Q: How does a small protein grip a site that mixes exposed aromatic rings, a helix bearing both greasy and charged side chains, and a glycine-rich loop offering little but backbone? The target is flavodoxin, and the binder is an 86-residue minibinder.

Target sequence: MKNAILVVYYSWSGNTRKIAEIVAHKTGGTLFEIEPVQPYTTDYRAAVIRAKEEIKADFRPELKAMPEISSYKVVFLGTPIWWHTMAPPLATFIERFNLNGKTIVPFHTHGGGGVGTFEKDIARMCRNSTVKKGFGVYNSGGSEILAMIDSWLNSVGLQYKK

Starting binder: MEKLEKLAEKYAKEYSEREPSYSDAEIEELKSKMEDAAKSGDNEALVIAAIALIVIDPEKAIRYVDRIEDEKIRELAERFLRRFFN

Folding the sequences together gives this model.
């Protein structure tokens, strides 16, 4: 098996996708975009309301794809921060997939509210995993994003070597 | 617009630092202040009331912010909403 890194993410406005693509490039990891069966609308108002209702209800939206992940030893989990926590599609992924024994590396993007409870939630939901220090940025991180991600990946021992 | 942006940041900070316990009556008062400011063309009062509502109860604020007719002020308010969802 050539590599053991999976980069899992959900993205609504593209900010988290941009970070996930950089991480995959720098680590040699395989990208997997989480897609709920019922996509969130691009209408900001409707999406904000739906997200709040889903988070309040601990709703787990169904996902379009359930890939095989047993061969991956390191899984990056990326999400925008919605209402101080992860987006519901990522919560579905964590509940439905077996992450036990894997190394989990969280990352997030936010619109100005910061990380919220995301890293605490990952630690709680992935108790049987090794959870590394996460990474987060405002929107897509600006002109220094590549250097910031390099520094983070080096600090958690995951920068691509080959 | 620079003055309005500075007011928005000032009041977002002030309302965020308060003890969080606001009644339905206080939220309705903010809504009334937004409506009154919009009718009178008082852009500073409109920004202050909108930002306060966003910080206090962003879920309810969405409906009132959408009805702001001045596009620049609506976009400013929406930027603050994005702190909760983006």
């Amino acid at each position: 098996m050539k590599n053991a890194i999976l980069v899992v993410y959900y993205s609504w406005s593209g900010n988290t996708r941009k970070i996930a693509e950089i991480v995959a490039h720098k680590t040699g990891g395989t990208l997997f975009e989480i897609e709920p069966v019922q996509p969130y609308t691009t209408d900001y108002r409707a999406a904000v309301i739906r997200a709040k209702e889903e988070i309040k209800a601990d709703f787990r939206p169904e996902l379009k794809a359930m890939p095989e992940i047993s061969s991956y030893k390191v899984v990056f989990l990326g999400t925008p921060i919605w209402w101080h926590t992860m987006a519901p599609p990522l919560a579905t992924f964590i509940e439905r997939f077996n992450l036990n024994g894997k190394t989990i590396v969280p990352f997030h993007t936010h619109g100005g509210g910061g990380v919220g409870t995301f890293e605490k939630d990952i630690a709680r939901m992935c108790r049987n995993s090794t959870v590394k220090k996460g990474f987060g940025v405002y929107n897509s991180g600006g002109s220094e994003i590549l250097a910031m991600i390099d520094s983070w990946l080096n600090s958690v021992g995951l920068q691509y070597k080959k | 617009m620079e003055k309005l942006e500075k007011l928005a940041e000032k009041y977002a900070k002030e309302y965020s630092e308060r003890e969080p316990s606001y009644s339905d009556a206080e939220i309705e008062e903010l809504k009334s202040k937004m409506e009154d400011a919009a009718k009178s063309g008082d852009n500073e009062a409109l920004v202050i009331a909108a930002i306060a509502l966003i910080v206090i109860d962003p879920e309810k604020a969405i409906r009132y912010v959408d009805r702001i007719e001045d596009e620049k002020i609506r976009e400013l308010a929406e930027r603050f909403l994005r702190r909760f969802f983006n």

A: It has to cover the nonpolar surface while giving any buried polar groups a partner. All structures and binding outcomes here are computational estimates, and none has been measured. The starting model sets binder helices 4 and 5 and the C-terminal tail against the site. Each trial is compared with the parent sequence, meaning the best design up to that point.

Q: The first trial is E59N/R82M. In the binder, Glu59 has no lasting target contact, while Arg82 lies against target Tyr44. What happens?

A: The pair is predicted to destabilize the complex severely, leaving no reliable binding pose. Losing the arginine beside the tyrosine ring may matter, but the two mutations cannot be separated.

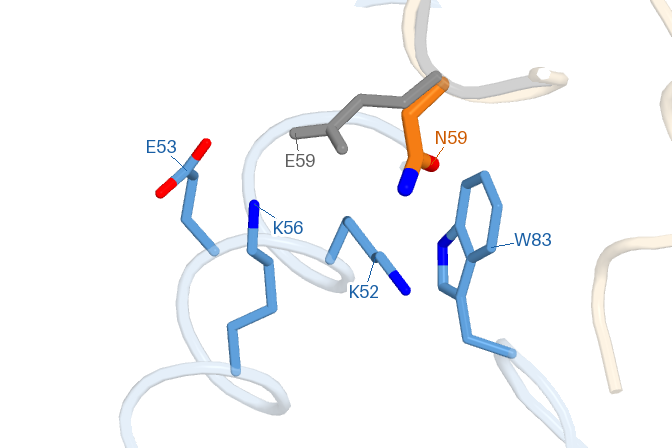
E59N, with the variant overlaid on the parent's pose near target Lys52, Glu53, Lys56 and Trp83; old side chains are gray, new ones orange and target residues blue. Dashes in these pictures mark polar contacts in a single prediction; the description keeps to bonds found in a majority of the models.

Q: What about I62G/F85R? Ile62 rests on target Arg45, Val48 and Ile49. Phe85 sits among target Trp12, Tyr44, Ala47, Val48, Ala51 and Trp82, and its backbone hydrogen-bonds to that tyrosine.

A: This comes out far behind in the prediction, without a dependable pose. Glycine removes a hydrophobic side chain and can loosen helix 4, while arginine brings charge to a nonpolar pocket. Either could be costly.

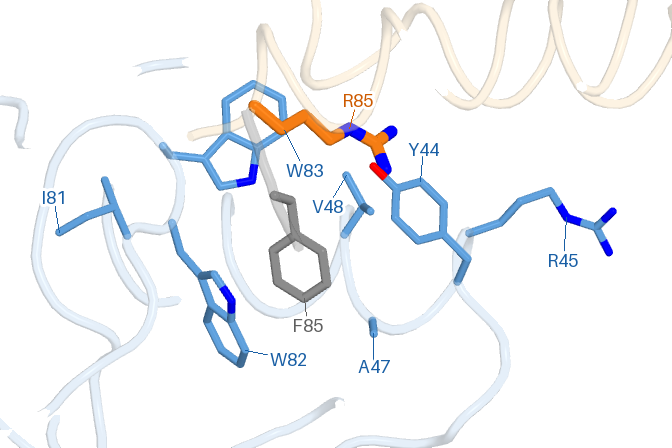
F85R overlaid on the parent's pose, with target Tyr44, Val48, Trp82 and Trp83.

Q: Next is D66N/L81K/F85E. Asp66 forms a salt bridge with target Arg45, Leu81 meets target Tyr44 through packing and a backbone hydrogen bond, and Phe85 occupies the pocket.

A: A large destabilization is predicted, and the binder cannot be placed with confidence. Plausibly, giving up an ion pair while charging two hydrophobic positions costs too much.

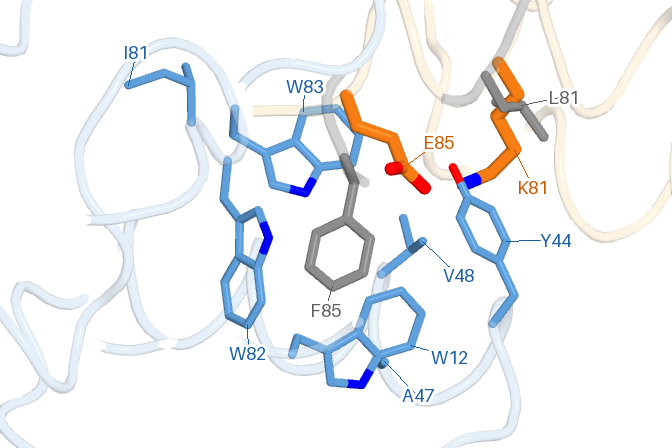
F85E and L81K overlaid on the parent's pose, with target Trp12, Tyr44, Val48 and Trp82.

Q: S16K changes a serine in helix 1 that has no persistent contact with the target. How does it fare?

A: It is predicted to stabilize the complex and becomes the parent sequence. Lys16 only grazes target His84, so the contacts do little to explain the gain. Lysine's greater helix propensity might contribute.

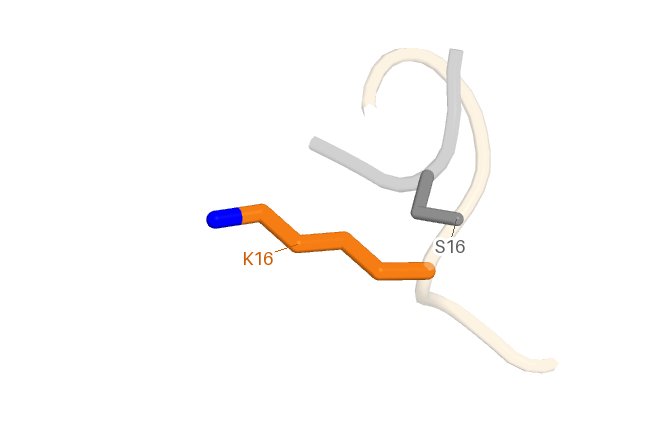
S16K, with the previous binder overlaid on the new pose and no target residue near enough to draw.

Q: In this parent, Arg82 brushes target Tyr44, Gly111 and Gly112. What does R82A do?

A: It comes out behind in the prediction. Ala82 lies against target Gly111, binder Ile62 picks up target Val48, and binder Arg83 hydrogen-bonds to the backbone of target Gly112. These additions apparently fail to replace the arginine, whose reach or charge may matter more than its light contacts suggest.

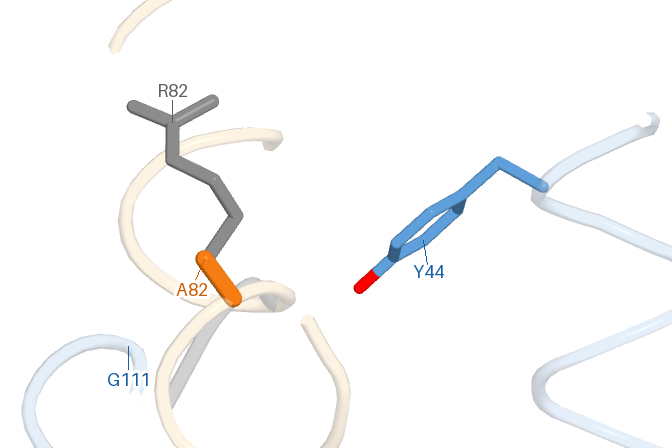
R82A beside target Tyr44 and Gly111.

Q: And R79F/L81F/F85Y? Arg79 skims target Gly111, Leu81 leans on target Tyr44, and Phe85 is in the pocket.

A: The prediction puts this far behind, with no trustworthy pose. Tyrosine's hydroxyl may be unwelcome in the pocket, or the added rings may crowd helix 5, but no single mutation can be blamed.

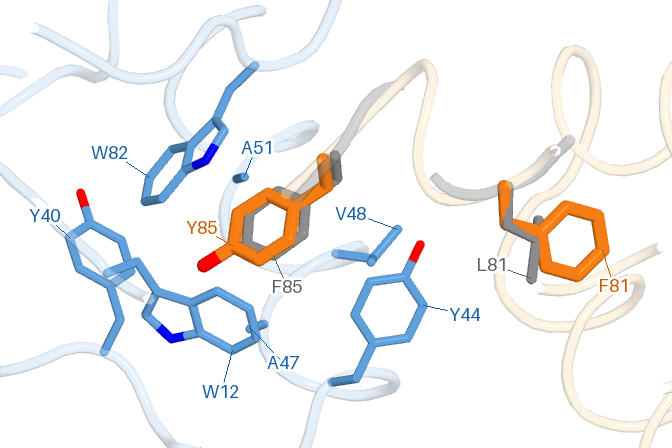
F85Y and L81F with target Trp12, Tyr44, Val48 and Trp82.

Q: Y15L/E17T alters helix 1, where Tyr15 lightly touches target His84 and Glu17 makes no regular contact. What follows?

A: The complex is predicted to be strongly destabilized. Neither new residue engages the target, though binder Ile62 gains target Val48. Such small contact changes do not explain the loss. The binder's own fold may suffer, since threonine is a poor helix former.

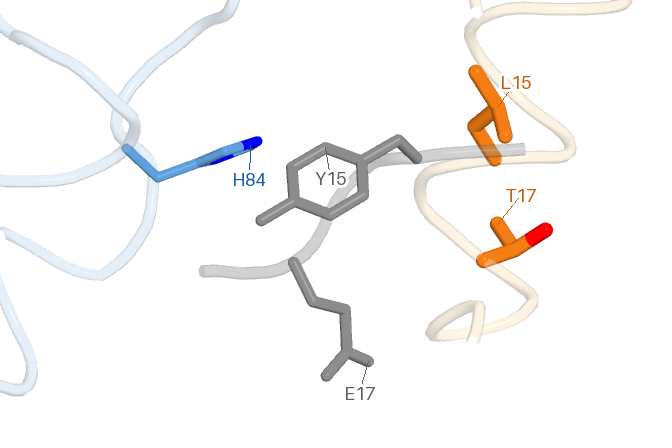
Y15L and E17T with target His84.

Q: Asp66 is only just in contact with target Arg45 in the current parent. What is the result of D66P?

A: It falls far behind in the prediction, and no convincing pose emerges. Proline removes the negative charge and lacks the amide hydrogen a helix needs, so it may also distort helix 4.

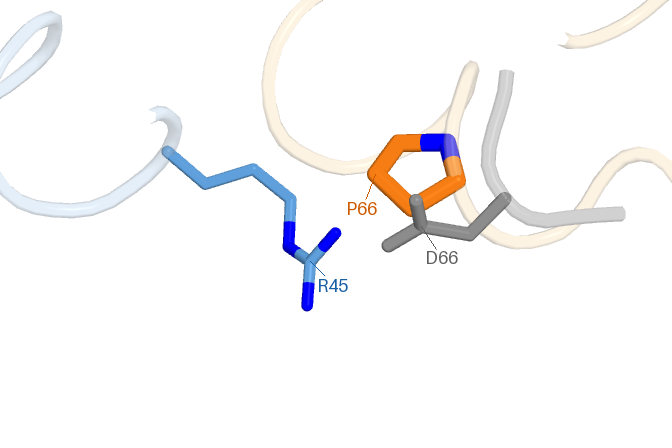
D66P beside target Arg45.

Q: Consider I54E/F85L. Ile54 sits against target Trp83, and Phe85 lines the pocket by target Trp12 and Trp82.

A: Together they are predicted to destabilize the complex greatly, with the pose left uncertain. Glutamate is probably a poor cover for the tryptophan ring. Leucine keeps position 85 hydrophobic, and its own effect remains unknown.

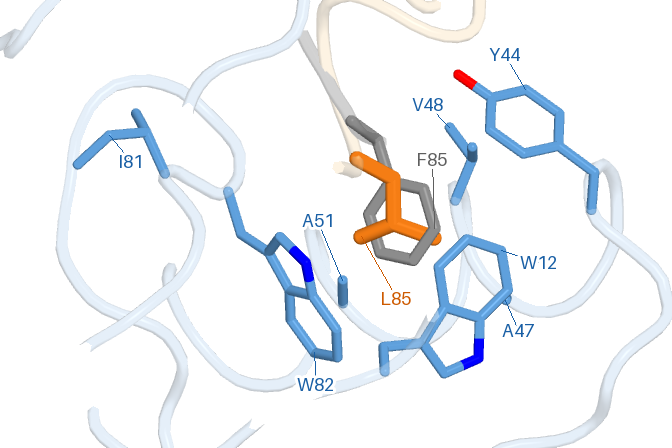
F85L with target Trp12, Tyr44, Val48 and Trp82.

Q: Binder Arg83 lies along target Gly112. How does R83K compare?

A: It comes out about level in the prediction, so the parent stays. Lys83 keeps the same contact, suggesting that arginine's guanidinium group is dispensable here.

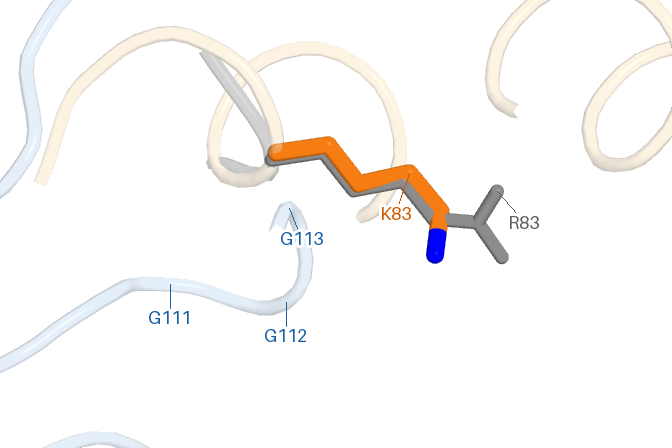
R83K beside target Gly111, Gly112 and Gly113.

Q: What of L81F/R83L, with Leu81 on target Tyr44 and Arg83 on target Gly112?

A: This pair is predicted to destabilize the complex. Phe81 keeps both the packing and the backbone hydrogen bond to the tyrosine, and Leu83 still meets the glycine. With the partners unchanged, the cause is unclear, though a rigid ring or a branched chain may fit less comfortably.

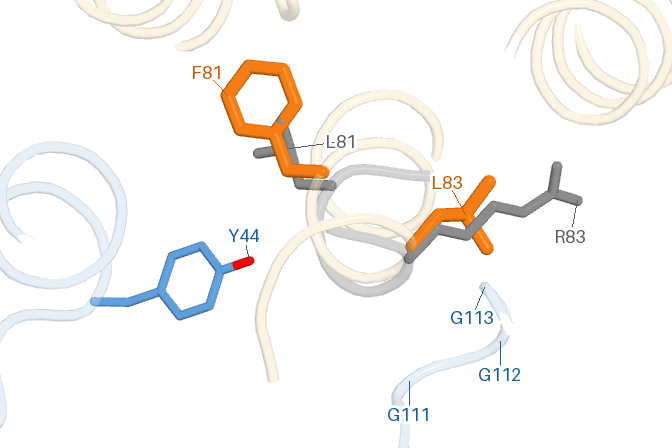
R83L and L81F with target Tyr44 and Gly111 to Gly113.

Q: Now I62F/L81M/F84V. Ile62 touches target Arg45 and Ile49, and Leu81 touches target Tyr44. Phe84 covers target Trp83 and His84, with a main-chain hydrogen bond to that tryptophan.

A: The trio comes out ahead in the prediction and is carried forward. Phe62 adds target Val48 to its contacts. Met81 keeps only the backbone bond to the tyrosine, and Val84 keeps its bond and packing with the tryptophan while releasing the histidine. Elsewhere, binder Lys16 hydrogen-bonds to the backbone of target Gly113, and binder Ile54 leaves target Trp83. Broader coverage of the target helix may help, but the credit belongs to the set.

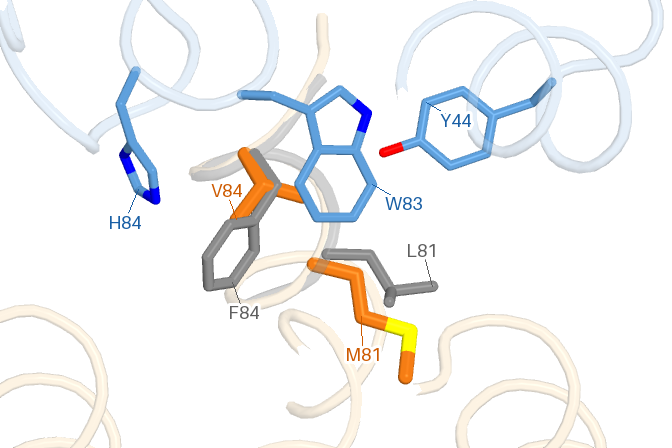
F84V and L81M with target Tyr44, Trp83 and His84.

Q: In V55Y/F85I, Val55 starts with a backbone hydrogen bond to target Lys52, and Phe85 is the pocket residue. What is the outcome?

A: Stabilization is predicted, making this the new parent sequence. Tyr55 lies against target Trp83 and His84, while Ile85 retains the pocket contacts except target Ala51. Binder Ile56 takes over the bond to target Lys52, binder Glu19 hydrogen-bonds to target His84, and binder Lys16 settles against target Gly113, although Phe62 loses target Ile49. The tyrosine may supply the aromatic cover that Phe84 once gave, with isoleucine simply tolerated.

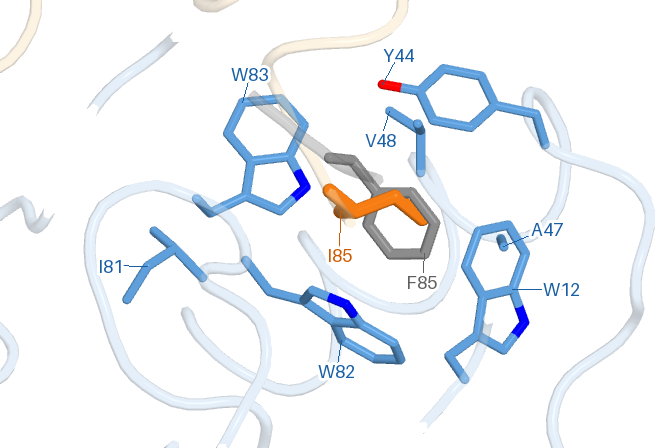
F85I with target Trp12, Tyr44, Val48 and Trp82.

Q: E19D shortens the side chain that hydrogen-bonds to target His84. Does that matter?

A: The prediction is essentially unchanged, and Glu19 is retained. Aspartate makes the same bond, so either carboxylate seems to serve. Nearby contacts shuffle: binder Phe62 regains target Ile49, while binder Pro58 loses it and target Val48.

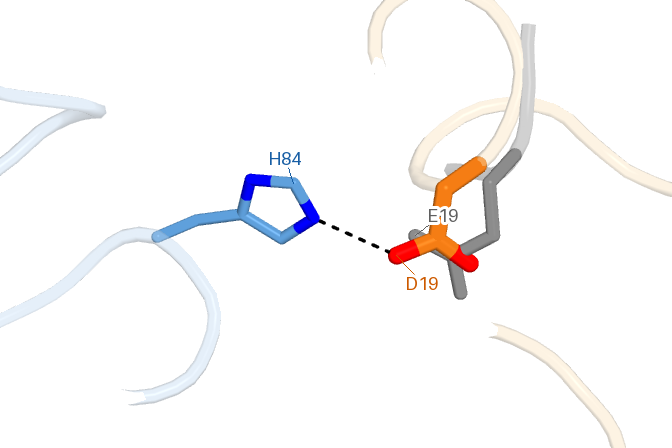
E19D beside target His84.

Q: Then Y22L/R83M. Tyr22 is in a loop with no sustained target contact, and Arg83 rests on target Gly111 and Gly112.

A: This comes out ahead in the prediction, and both mutations join the parent. Leu22 stays clear of the target. Met83 lies on target Gly112 and forms a main-chain hydrogen bond with target Gly113. Binder Lys16 shifts its bond to target Gly112, binder Pro20 meets target His84, and binder Arg82 loses a backbone bond to target Tyr44. A slender, unbranched chain may suit the glycine loop, which would fit the lysine and leucine results, though methionine is not tested alone.

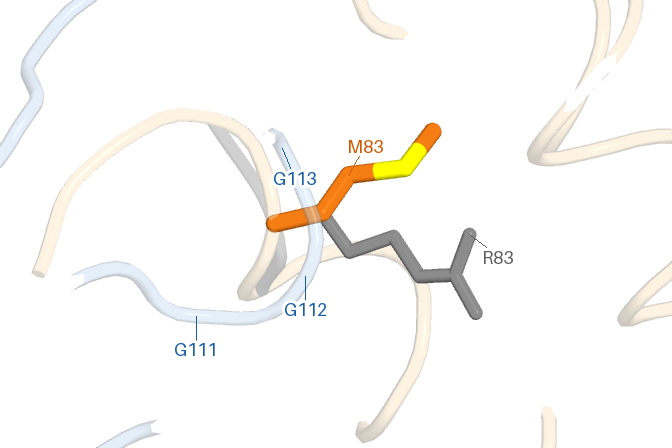
R83M beside target Gly111, Gly112 and Gly113.

Q: What about F62I/N86Y? Phe62 now spans target Tyr44, Arg45 and Val48. Asn86 nestles against target Pro80, Thr109, His110 and Gly111. It hydrogen-bonds to target Thr109 and Asn139, and through its backbone to target Ile81 and Trp82.

A: The prediction places this behind the parent. Ile62 reaches only target Arg45. Tyr86 contacts target Ser13, Gly111 and Asn139, trading the earlier hydrogen bonds for a backbone bond to the serine. The ring is probably too large for asparagine's niche, and reduced coverage at position 62 may add to the cost.

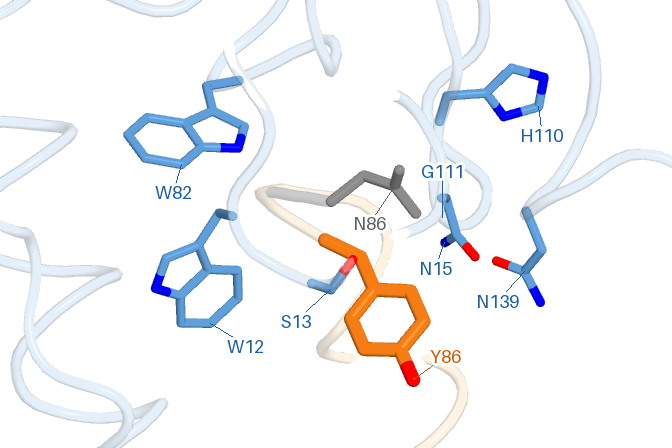
N86Y with target Ser13, Trp82, Gly111 and Asn139.

Q: I85F/N86G changes the tail, where Ile85 holds the pocket and Asn86 makes that polar network. How does it do?

A: It is predicted to destabilize the complex sharply. Phe85 reaches target Ala51 but loses the backbone bond to target Tyr44, and Gly86 keeps only the main-chain bond to target Ile81. Removing asparagine's side chain and making the tail more flexible is a plausible cause.

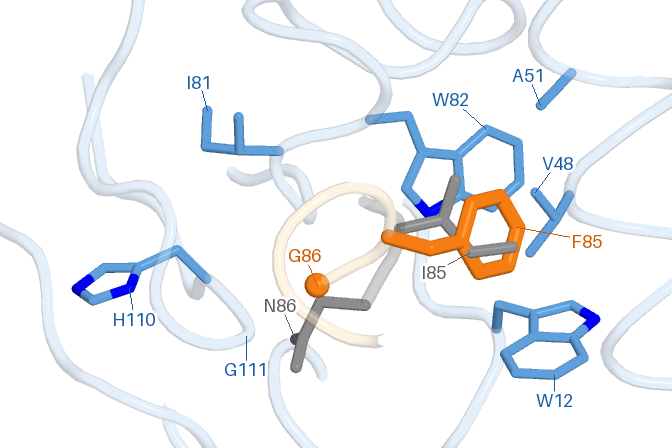
N86G and I85F with target Trp12, Ile81, Trp82 and His110.

Q: And K39S/P58V/I85F? Lys39 has no stable target contact, Pro58 touches target Val48, Ile49 and Trp83, and Ile85 is in the pocket.

A: This draws roughly even in the prediction, so the parent stands. Ser39 stays off the target, Val58 keeps only the tryptophan, and Phe85 adds target Ala51 while preserving the bond to target Tyr44. Binder Ile54 regains target Trp83, while Lys16 and Glu19 lose their hydrogen bonds. Phenylalanine's acceptability here points toward N86G as the previous trial's problem, although the accompanying mutations differ.

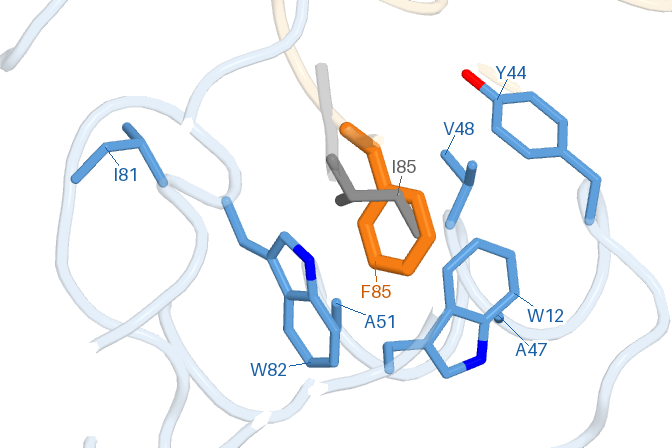
I85F with target Trp12, Tyr44, Ala51 and Trp82.

Q: Which design is best overall?

A: The one carrying S16K/Y22L/V55Y/I62F/L81M/R83M/F84V/F85I. It comes out far ahead of the start in the prediction, with a confidently modelled interface.

Final binder: MEKLEKLAEKYAKEYKEREPSLSDAEIEELKSKMEDAAKSGDNEALVIAAIALIYIDPEKAFRYVDRIEDEKIRELAERFMRMVIN

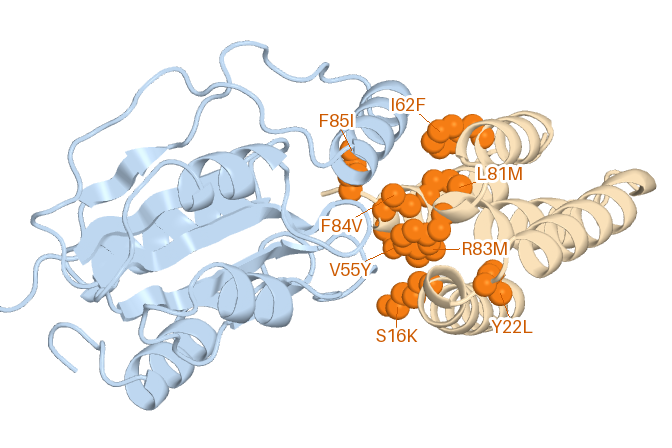
The whole final complex, with the target pale blue, the binder pale orange and side chains that differ from the start as orange spheres.

Q: What does this target want from a binder?

A: The predictions favor a tail with isoleucine or phenylalanine at binder position 85, in the pocket around target Trp12, Tyr44, Val48 and Trp82, followed by Asn86 with its hydrogen bonds to target Thr109 and Asn139. They favor aromatic cover from binder Phe62 on the target helix and binder Tyr55 on target Trp83 and His84, although both arrive with other mutations.

In helix 5, the favored pattern is Met81 and Arg82 beside target Tyr44, an unbranched residue at 83 along the glycine loop, and Val84 bonded to the backbone of target Trp83. Around the edge, the best model has binder Lys16 at the glycine loop, a carboxylate at 19 facing target His84, and Asp66 paired with target Arg45.

The predictions argue against proline at 66 and alanine at 82. With less certainty, because the mutations come in groups, they also disfavor charged or polar side chains at 85, glutamate at 54, glycine at 62, phenylalanine at 81, and glycine or tyrosine in place of Asn86.